# Side-chain swaps in a nanobody against a bacterial short-chain dehydrogenase/reductase

The starting design was a nanobody that laid its CDR3 loop along a strand of the target, a bacterial short-chain dehydrogenase/reductase (SDR), and reached onto the flanking helices. All structures and binding outcomes were predicted, and nothing was measured.

Target sequence: MTFAVVTGASSGIGYELARQLAEHGYDLLIIAEDEGIEEAAADLRRDGRNQVTAVRADLADRAGVAQAWAAVEATGRDVEVLALNAGRGIGGEFVGGTELADELNVIDVNVTSTVHLAKLALPGMVARGSGRVLFTSSIASMMPGTYQAVYNASKSFVQSFAEAVRAELKDTGVTVTALMPGPTETNFFHRAEMDDTRVGSSPKDDPAQVAEQGIRALLEGREKVNAGSLKTRAQAVASKVMPDSAKAEMHRRMAEPGSGS

Starting nanobody: EVQLVESGGGVVQPGGSLRLSCAASGFTEIINRMYWYRQAAGIERELIASITIDLSTEYVDSVKGRFTISRDNSENTMYLQMNSLRAEDTGLYYCTAELVARLPRVSIYLDYWGQGTLVTVSS

Here is the predicted structure of the unmutated complex.
């Protein structure tokens, strides 16, 4: 049985990535910070087909990341799939509407933990000449994030990082895929305190569809996939030709506190 | 080495009762949750009941009211009291346990499986 590690797997896209990898015959190690990881593990074990290890860890904490990876190493298993999906957002006015600790936490989870885990995982994959890494980016990576400045910047980082690492790993047998979902029906907007915004209150894509498209792209070794509905995919294409100021204004309209009421 | 050993399986007539046991040994961690699965011939395993260390229980609809899961934390043993047995309850019954290793920055939840005990409900 092949082995996969999925971060941010207690709910939403991460849970669906884990569940669908299990359907493809992977044993799992799943990581998340919240108590929901226990329920996710129990649910993933329901069919009795796959071994599922759960690791509850705060990925904003460097020592926590190191100990979570030590748990991966303790399995003695070769990691064939690594899905770096853990992420957090926060919405609000940067100057007076959000707390510094929360903004830095977004960087610690979305950027620092991603780089850290990739740095620990990739040497083994390259030495074996086999491995697939999925980075959960976002269509937000292409947009200045008015009222989500740190979040969108963090996804731009992840997108650029994934592309650079993929290029470096050409000819190694290791592939890198960037999954770029749009707004998806998950707990993300609630946790980001964005339920009162237009994007937070609007219809959203199905996490199962997003994960299905991501896993298909990953198993095919594709560079990236804009995942979700046709509308989301069309929006991603259109945004490539807009100047940054227009993108920032469009984002302001969608994410301004109170815009969905 | 963590071991889960089921016992109490056997042959019983429809309407009868059996009590399954699962004894856990070979660990230093906490047993966070324990489960019973069953597998009929040619079918994938199905979860039927679970119990937490705090004795909270869950059941699938097909066994509610007929089966009772319990555990004795002092003996690290779980039980399944099966009443009003039906032919469709025939199968191999597996005990599983989720153990928790608590480290300074992480908690690790590992699953372990027993070898199963056979229950046959036949007239």

Residues were numbered sequentially along each chain, without an antibody scheme. Binder Ser107 and Tyr109 paired backbone to backbone with target Arg56 and Ala54, while binder Val106 and Ile108 covered target Val55. Binder Glu98 and Asp111 both formed salt bridges with target Arg45.

## Trial 1: alanine 101 to serine, proline 104 to glycine

The calculation disfavored these CDR3 swaps relative to the start. Ser101 gained a hydrogen bond to target Gln67, which Pro104 had only grazed, but salt bridges to target Glu39 and Arg49 disappeared. Neither swap could be blamed individually.

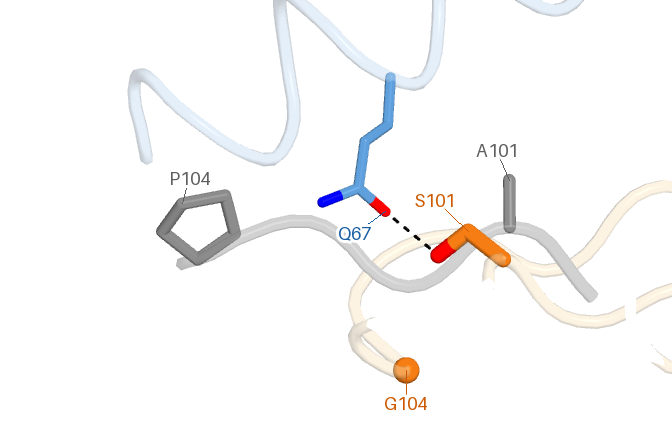
Alanine 101 to serine and proline 104 to glycine near target Gln67, with the old binder overlaid on the new pose (old side chains gray, new orange, target blue). In every panel, a dashed line is a polar contact in that particular model; only those that persist from model to model count as bonds in the text.

## Trial 2: tyrosine 109 to asparagine

This CDR3 swap was predicted to impair binding severely. Tyr109 had rested against target Glu38 and Ala54 and hydrogen-bonded to the glutamate, whereas the variant could not be placed reliably. Asparagine probably lacked the reach and surface of the aromatic ring.

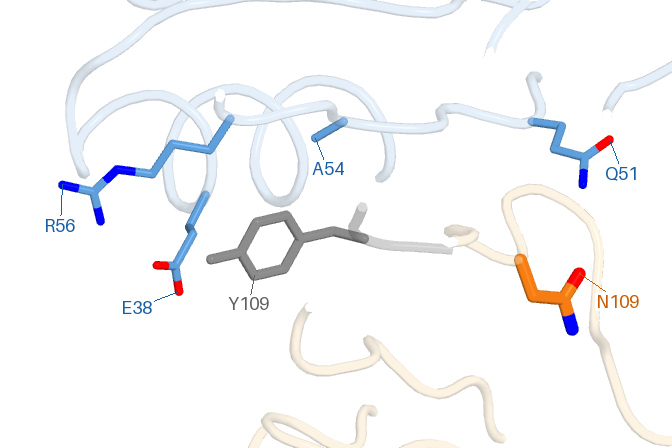
Tyrosine 109 to asparagine, overlaid on the earlier pose, with target Glu38, Gln51, Ala54 and Arg56.

## Trial 3: valine 106 to lysine

A much weaker binder was expected from this CDR3 swap. Valine had nestled among target Val55, Ala57 and Gln67, and with lysine no dependable binding arrangement emerged. A long, charged side chain presumably fitted poorly in this largely nonpolar patch.

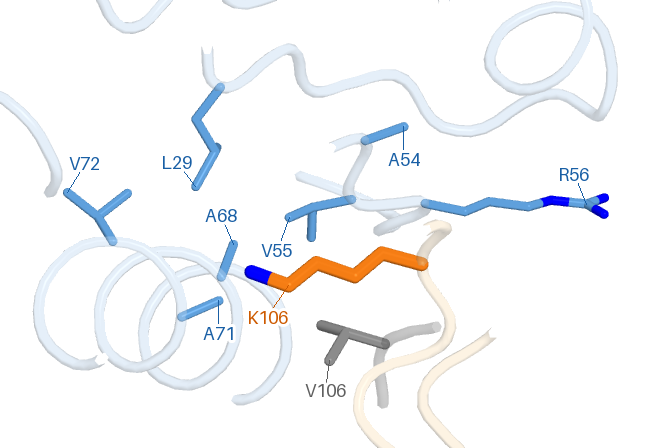
Valine 106 to lysine, overlaid on the earlier pose, near target Val55, Ala68 and Ala71.

## Trial 4: serine 56 to arginine, serine 107 to isoleucine

Together these swaps were predicted to improve binding, and the variant replaced the start as the current lead. In CDR3, Ile107 kept the backbone bond to target Arg56 and added packing against it, although binder Tyr109 lost its hydrogen bond to target Glu38. The binder's own residue 56, in CDR2, made no lasting contact in either form. Isoleucine against the target arginine's hydrocarbon stem was a plausible benefit, but was not tested alone.

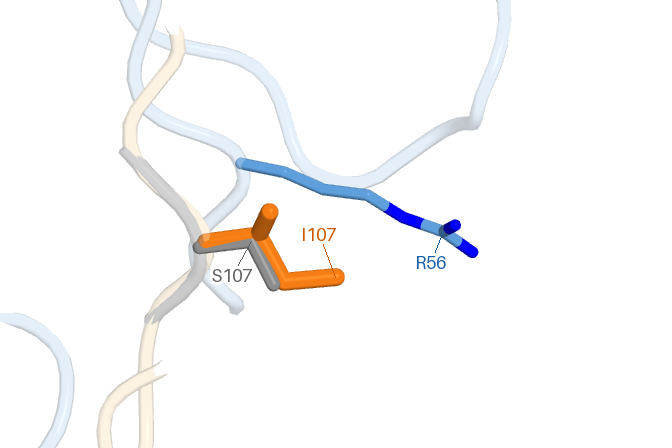
Serine 107 to isoleucine beside target Arg56.

## Trial 5: leucine 110 to threonine, aspartate 111 to glutamate

This CDR3 pair was favored by the calculation and carried forward. Thr110, like the leucine, only skimmed the target. Glu111 preserved the salt bridge to target Arg45 and the hydrogen bond to Val52, but dropped the bond to Gln51. Elsewhere, binder Val106 reached target Ala68, and target Glu38 regained its bond with binder Tyr109 while escaping the like charge of binder Glu98. The benefit may therefore have been indirect.

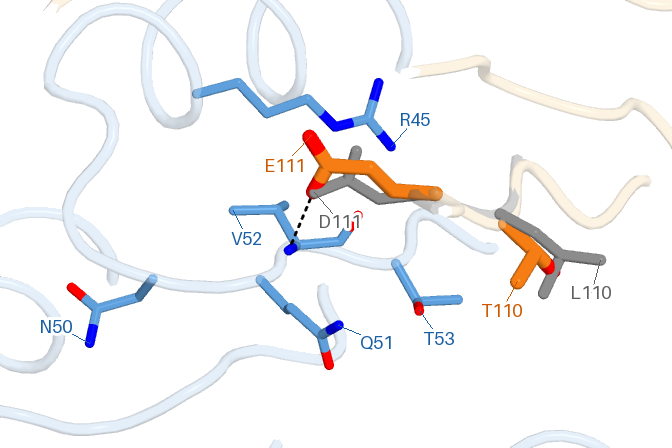
Leucine 110 to threonine and aspartate 111 to glutamate, with target Arg45 and Asn50 through Thr53.

## Trial 6: asparagine 32 to lysine

Lysine at this CDR1 position was predicted to diminish binding. It formed a salt bridge with target Glu38, which asparagine had merely brushed. However, that glutamate lost its hydrogen bond to binder Tyr109 and again lay near binder Glu98, so the new ion pair may have cost more than it supplied.

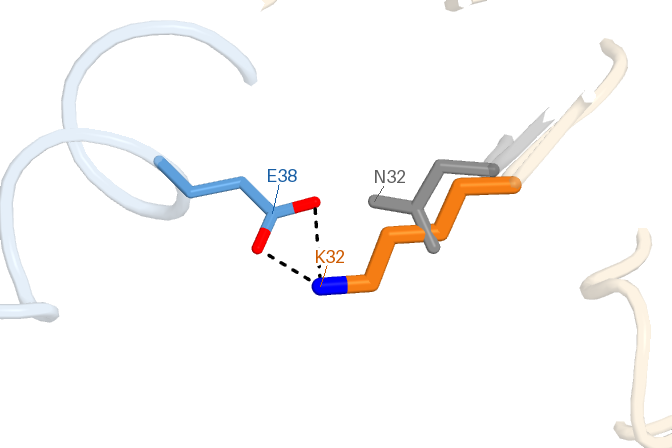
Asparagine 32 to lysine beside target Glu38.

## Trial 7: isoleucine 107 to threonine, tyrosine 109 to histidine

The calculation strongly disfavored this CDR3 combination. Backbone pairing survived, and histidine reproduced tyrosine's contacts with target Glu38 and Ala54, but threonine no longer lay against target Arg56. Binder Leu47 and Glu58 also released target Arg46. Smaller, more polar side chains may have covered the strand less well.

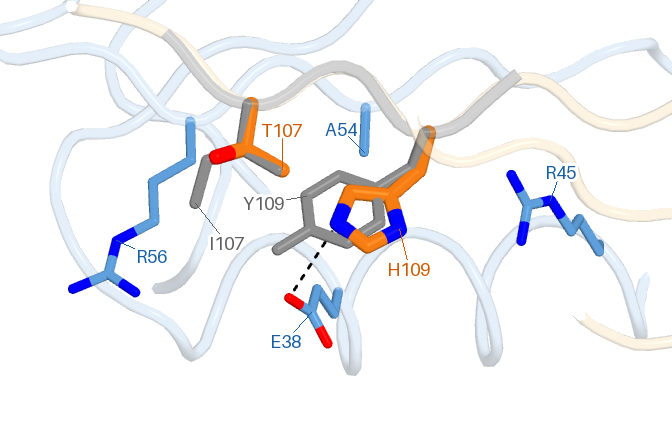
Isoleucine 107 to threonine and tyrosine 109 to histidine, with target Glu38, Arg45, Ala54 and Arg56.

## Trial 8: arginine 33 to glutamate, valine 106 to glutamate

This variant was expected to be a far weaker binder than the current lead, and its placement was uncertain. In CDR1, Arg33 had lain near target Glu38 and Glu39, where another acid could be repelled. In CDR3, a charge again replaced the valine facing target Val55 and Ala57. That echoed the lysine result, although either swap could have contributed.

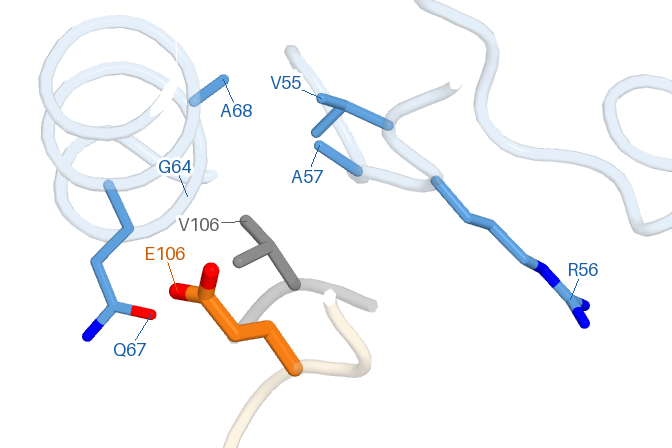
Valine 106 to glutamate, overlaid on the earlier pose, near target Val55, Ala57, Gln67 and Ala68.

## Trial 9: glutamate 98 to tyrosine, glutamate 111 to glutamine

Replacing both CDR3 acids was predicted to impair binding greatly. The new residues still touched target Arg45, and Tyr98 hydrogen-bonded to it, but both salt bridges were gone, as were contacts with target Arg46. Neutral partners apparently served Arg45 less well, though the trial could not show which acid mattered.

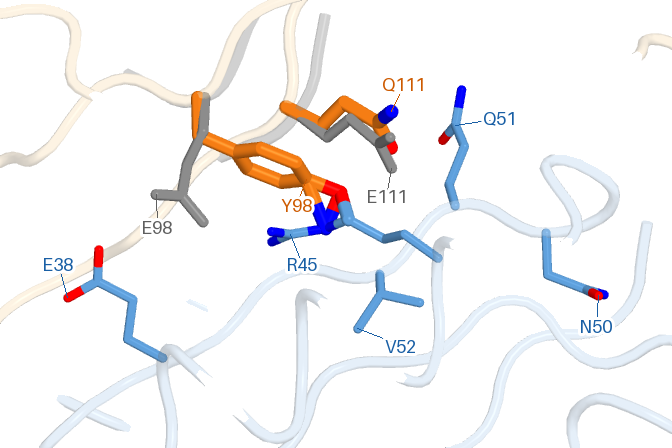
Glutamate 98 to tyrosine and glutamate 111 to glutamine, near target Glu38, Arg45 and Val52.

## Trial 10: asparagine 32 to aspartate, proline 104 to histidine

These swaps were disfavored by the calculation. His104 in CDR3 remained at the fringe of target Gln67, while Asp32 in CDR1 put negative charge beside target Glu38. Binder Glu98 also ended up near that acid, and contacts with target Arg46 were lost. Charge repulsion offered a likely explanation.

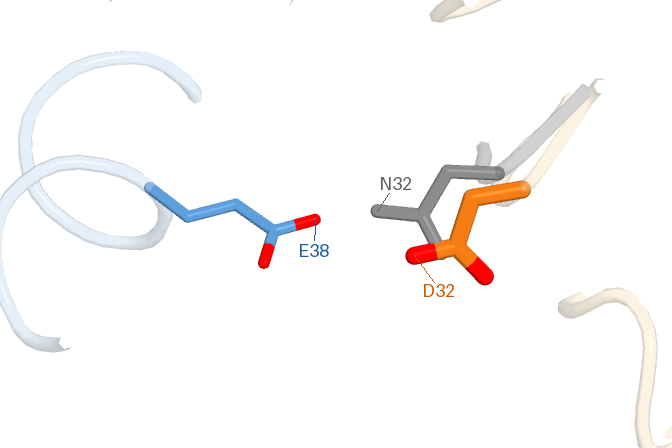
Asparagine 32 to aspartate beside target Glu38.

## Trial 11: glutamate 58 to tyrosine, glutamate 98 to tryptophan

The two aromatic swaps were predicted to diminish binding sharply. Tyr58 in CDR2 gave up the salt bridge to target Arg46 and found no stable replacement. Trp98 in CDR3 leaned on target Ala41 and Arg45 but could not balance the arginine's charge. Added bulk and new hydrogen bonds elsewhere seemingly failed to compensate for two ion pairs.

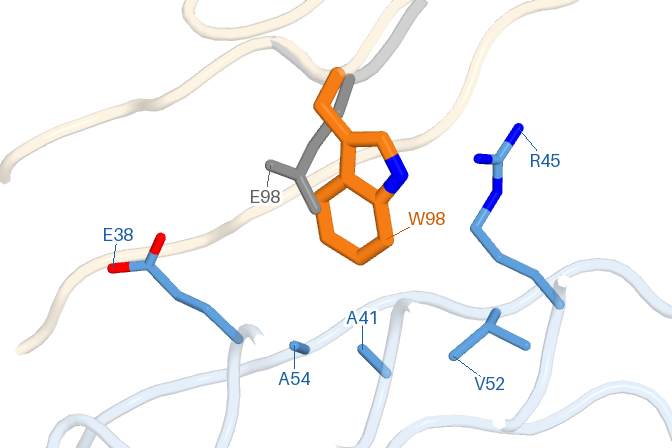
Glutamate 98 to tryptophan near target Glu38, Ala41 and Arg45.

## Trial 12: proline 104 to glycine, isoleucine 108 to valine

Predicted binding was essentially unchanged by this CDR3 pair, so the current lead stayed. Residue 104 remained peripheral. The shorter Val108 held target Val55 but fell short of Ala71, which binder Leu103 touched instead, perhaps offsetting the loss.

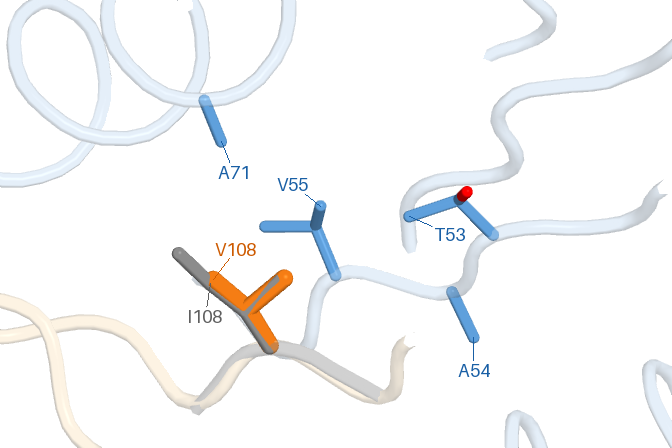
Isoleucine 108 to valine with target Thr53, Ala54, Val55 and Ala71.

## Trial 13: glutamate 98 to aspartate, isoleucine 108 to tyrosine

These CDR3 swaps were heavily disfavored by the calculation. Asp98 retained the salt bridge to target Arg45 but sat near the like charge of target Glu38, which lost its bond to binder Tyr109. Tyr108 kept isoleucine's partners and added a hydrogen bond to the backbone of target Gln67, while binder Val106 left target Ala68. The shorter acid, the larger ring or both may have strained the fit.

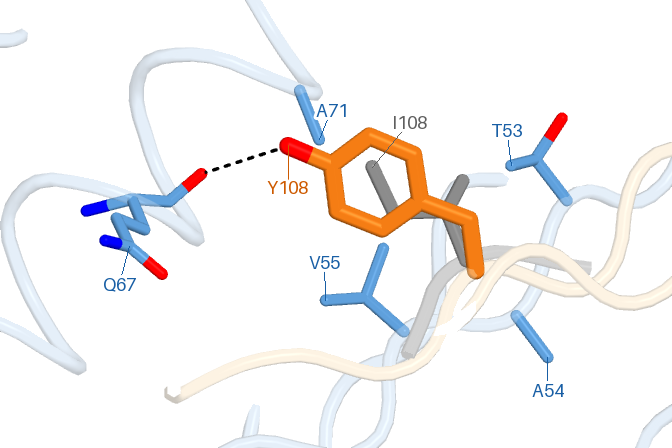
Isoleucine 108 to tyrosine near target Val55, Gln67 and Ala71.

## Trial 14: glutamate 111 to alanine

This single CDR3 swap was predicted to boost binding and joined the current lead. Alanine surrendered the salt bridge to target Arg45 and the bond to Val52, yet still touched the arginine. Its backbone and binder Trp113 both gained hydrogen bonds to target Gln51. With binder Glu98 still pairing with the arginine, the second acid was dispensable, and a small residue perhaps let neighboring groups settle closer.

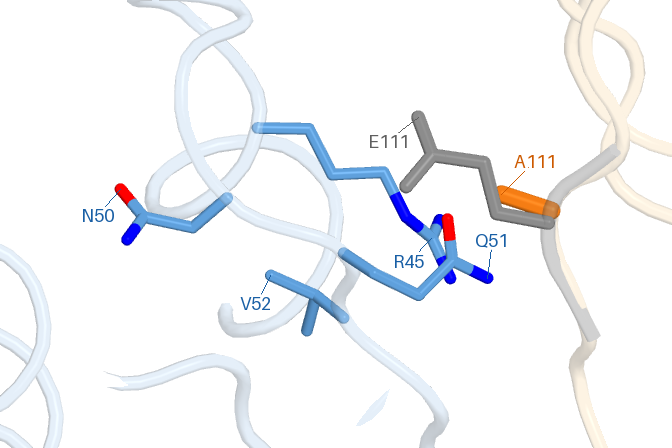
Glutamate 111 to alanine with target Arg45, Asn50, Gln51 and Val52.

## Trial 15: proline 104 to glycine, isoleucine 108 to valine

Repeated with Ala111 in place, this pair was neither favored nor disfavored by the calculation and was not kept. Val108 again lost target Ala71, while binder Leu103 picked up target Ala70 and Ala71. Binder Ile107 no longer rested on target Arg56, and gains and losses appeared to cancel.

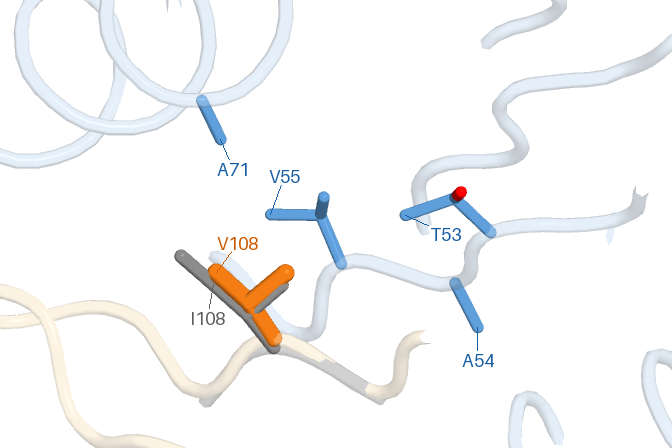
Isoleucine 108 to valine beside target Thr53 through Val55 and Ala71.

## Trial 16: tyrosine 35 to isoleucine, isoleucine 107 to arginine

The resulting nanobody was expected to be a much weaker binder. In CDR1, Ile35 lost tyrosine's hydrogen bond and packing with target Arg45, and neighboring binder residues lost contacts with target Glu38, Glu39 and Ala42. In CDR3, Arg107 maintained backbone pairing but set positive charge beside target Arg56. Both changes were plausibly costly.

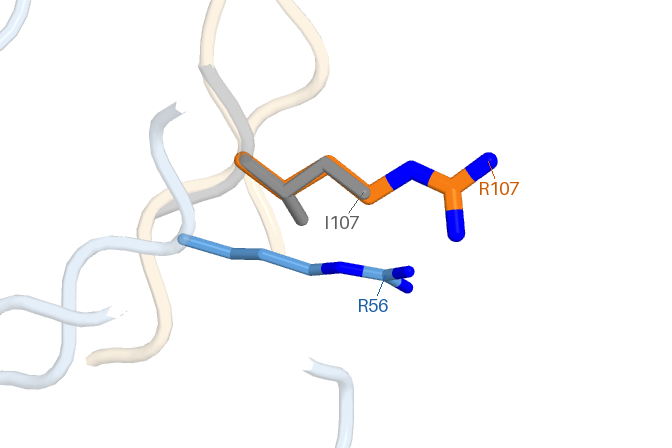
Isoleucine 107 to arginine beside target Arg56.

## The final design and what the predictions favored

The best design came from trial 14 and was expected to be a far stronger binder than the start. It carried serine 56 to arginine, serine 107 to isoleucine, leucine 110 to threonine and aspartate 111 to alanine, the last by way of glutamate.

Final nanobody: EVQLVESGGGVVQPGGSLRLSCAASGFTEIINRMYWYRQAAGIERELIASITIDLRTEYVDSVKGRFTISRDNSENTMYLQMNSLRAEDTGLYYCTAELVARLPRVIIYTAYWGQGTLVTVSS

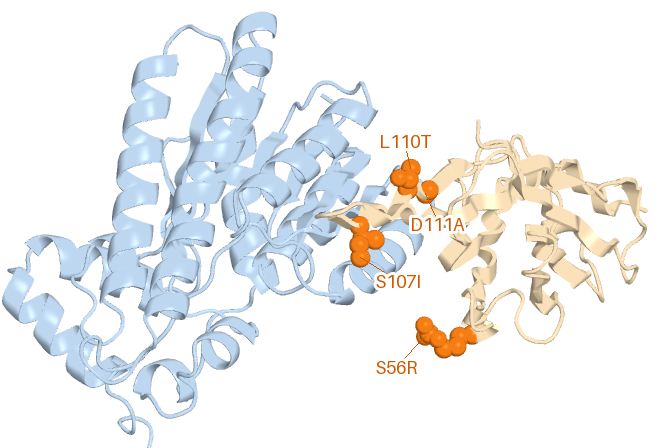
The final complex, with the target pale blue, the binder pale orange and side chains differing from the start as orange spheres.

The predictions favored a CDR3 paired with the target strand and supported by nonpolar packing: valine at binder position 106, isoleucine at 107, isoleucine or valine at 108, and tyrosine at 109. They also favored designs that retained binder Glu98 and Tyr35 against target Arg45, and binder Glu58 against target Arg46, with a small alanine at 111. Of these positions, only 106, 109 and 111 were tested by single swaps, so the other preferences were less certain.

The changes to avoid, on this computed evidence, were charge at binder position 106, loss of tyrosine at 109 and lysine at 32. Combined swaps also argued against acids at 32 or 33, arginine at 107, and replacing the glutamates at 58 and 98.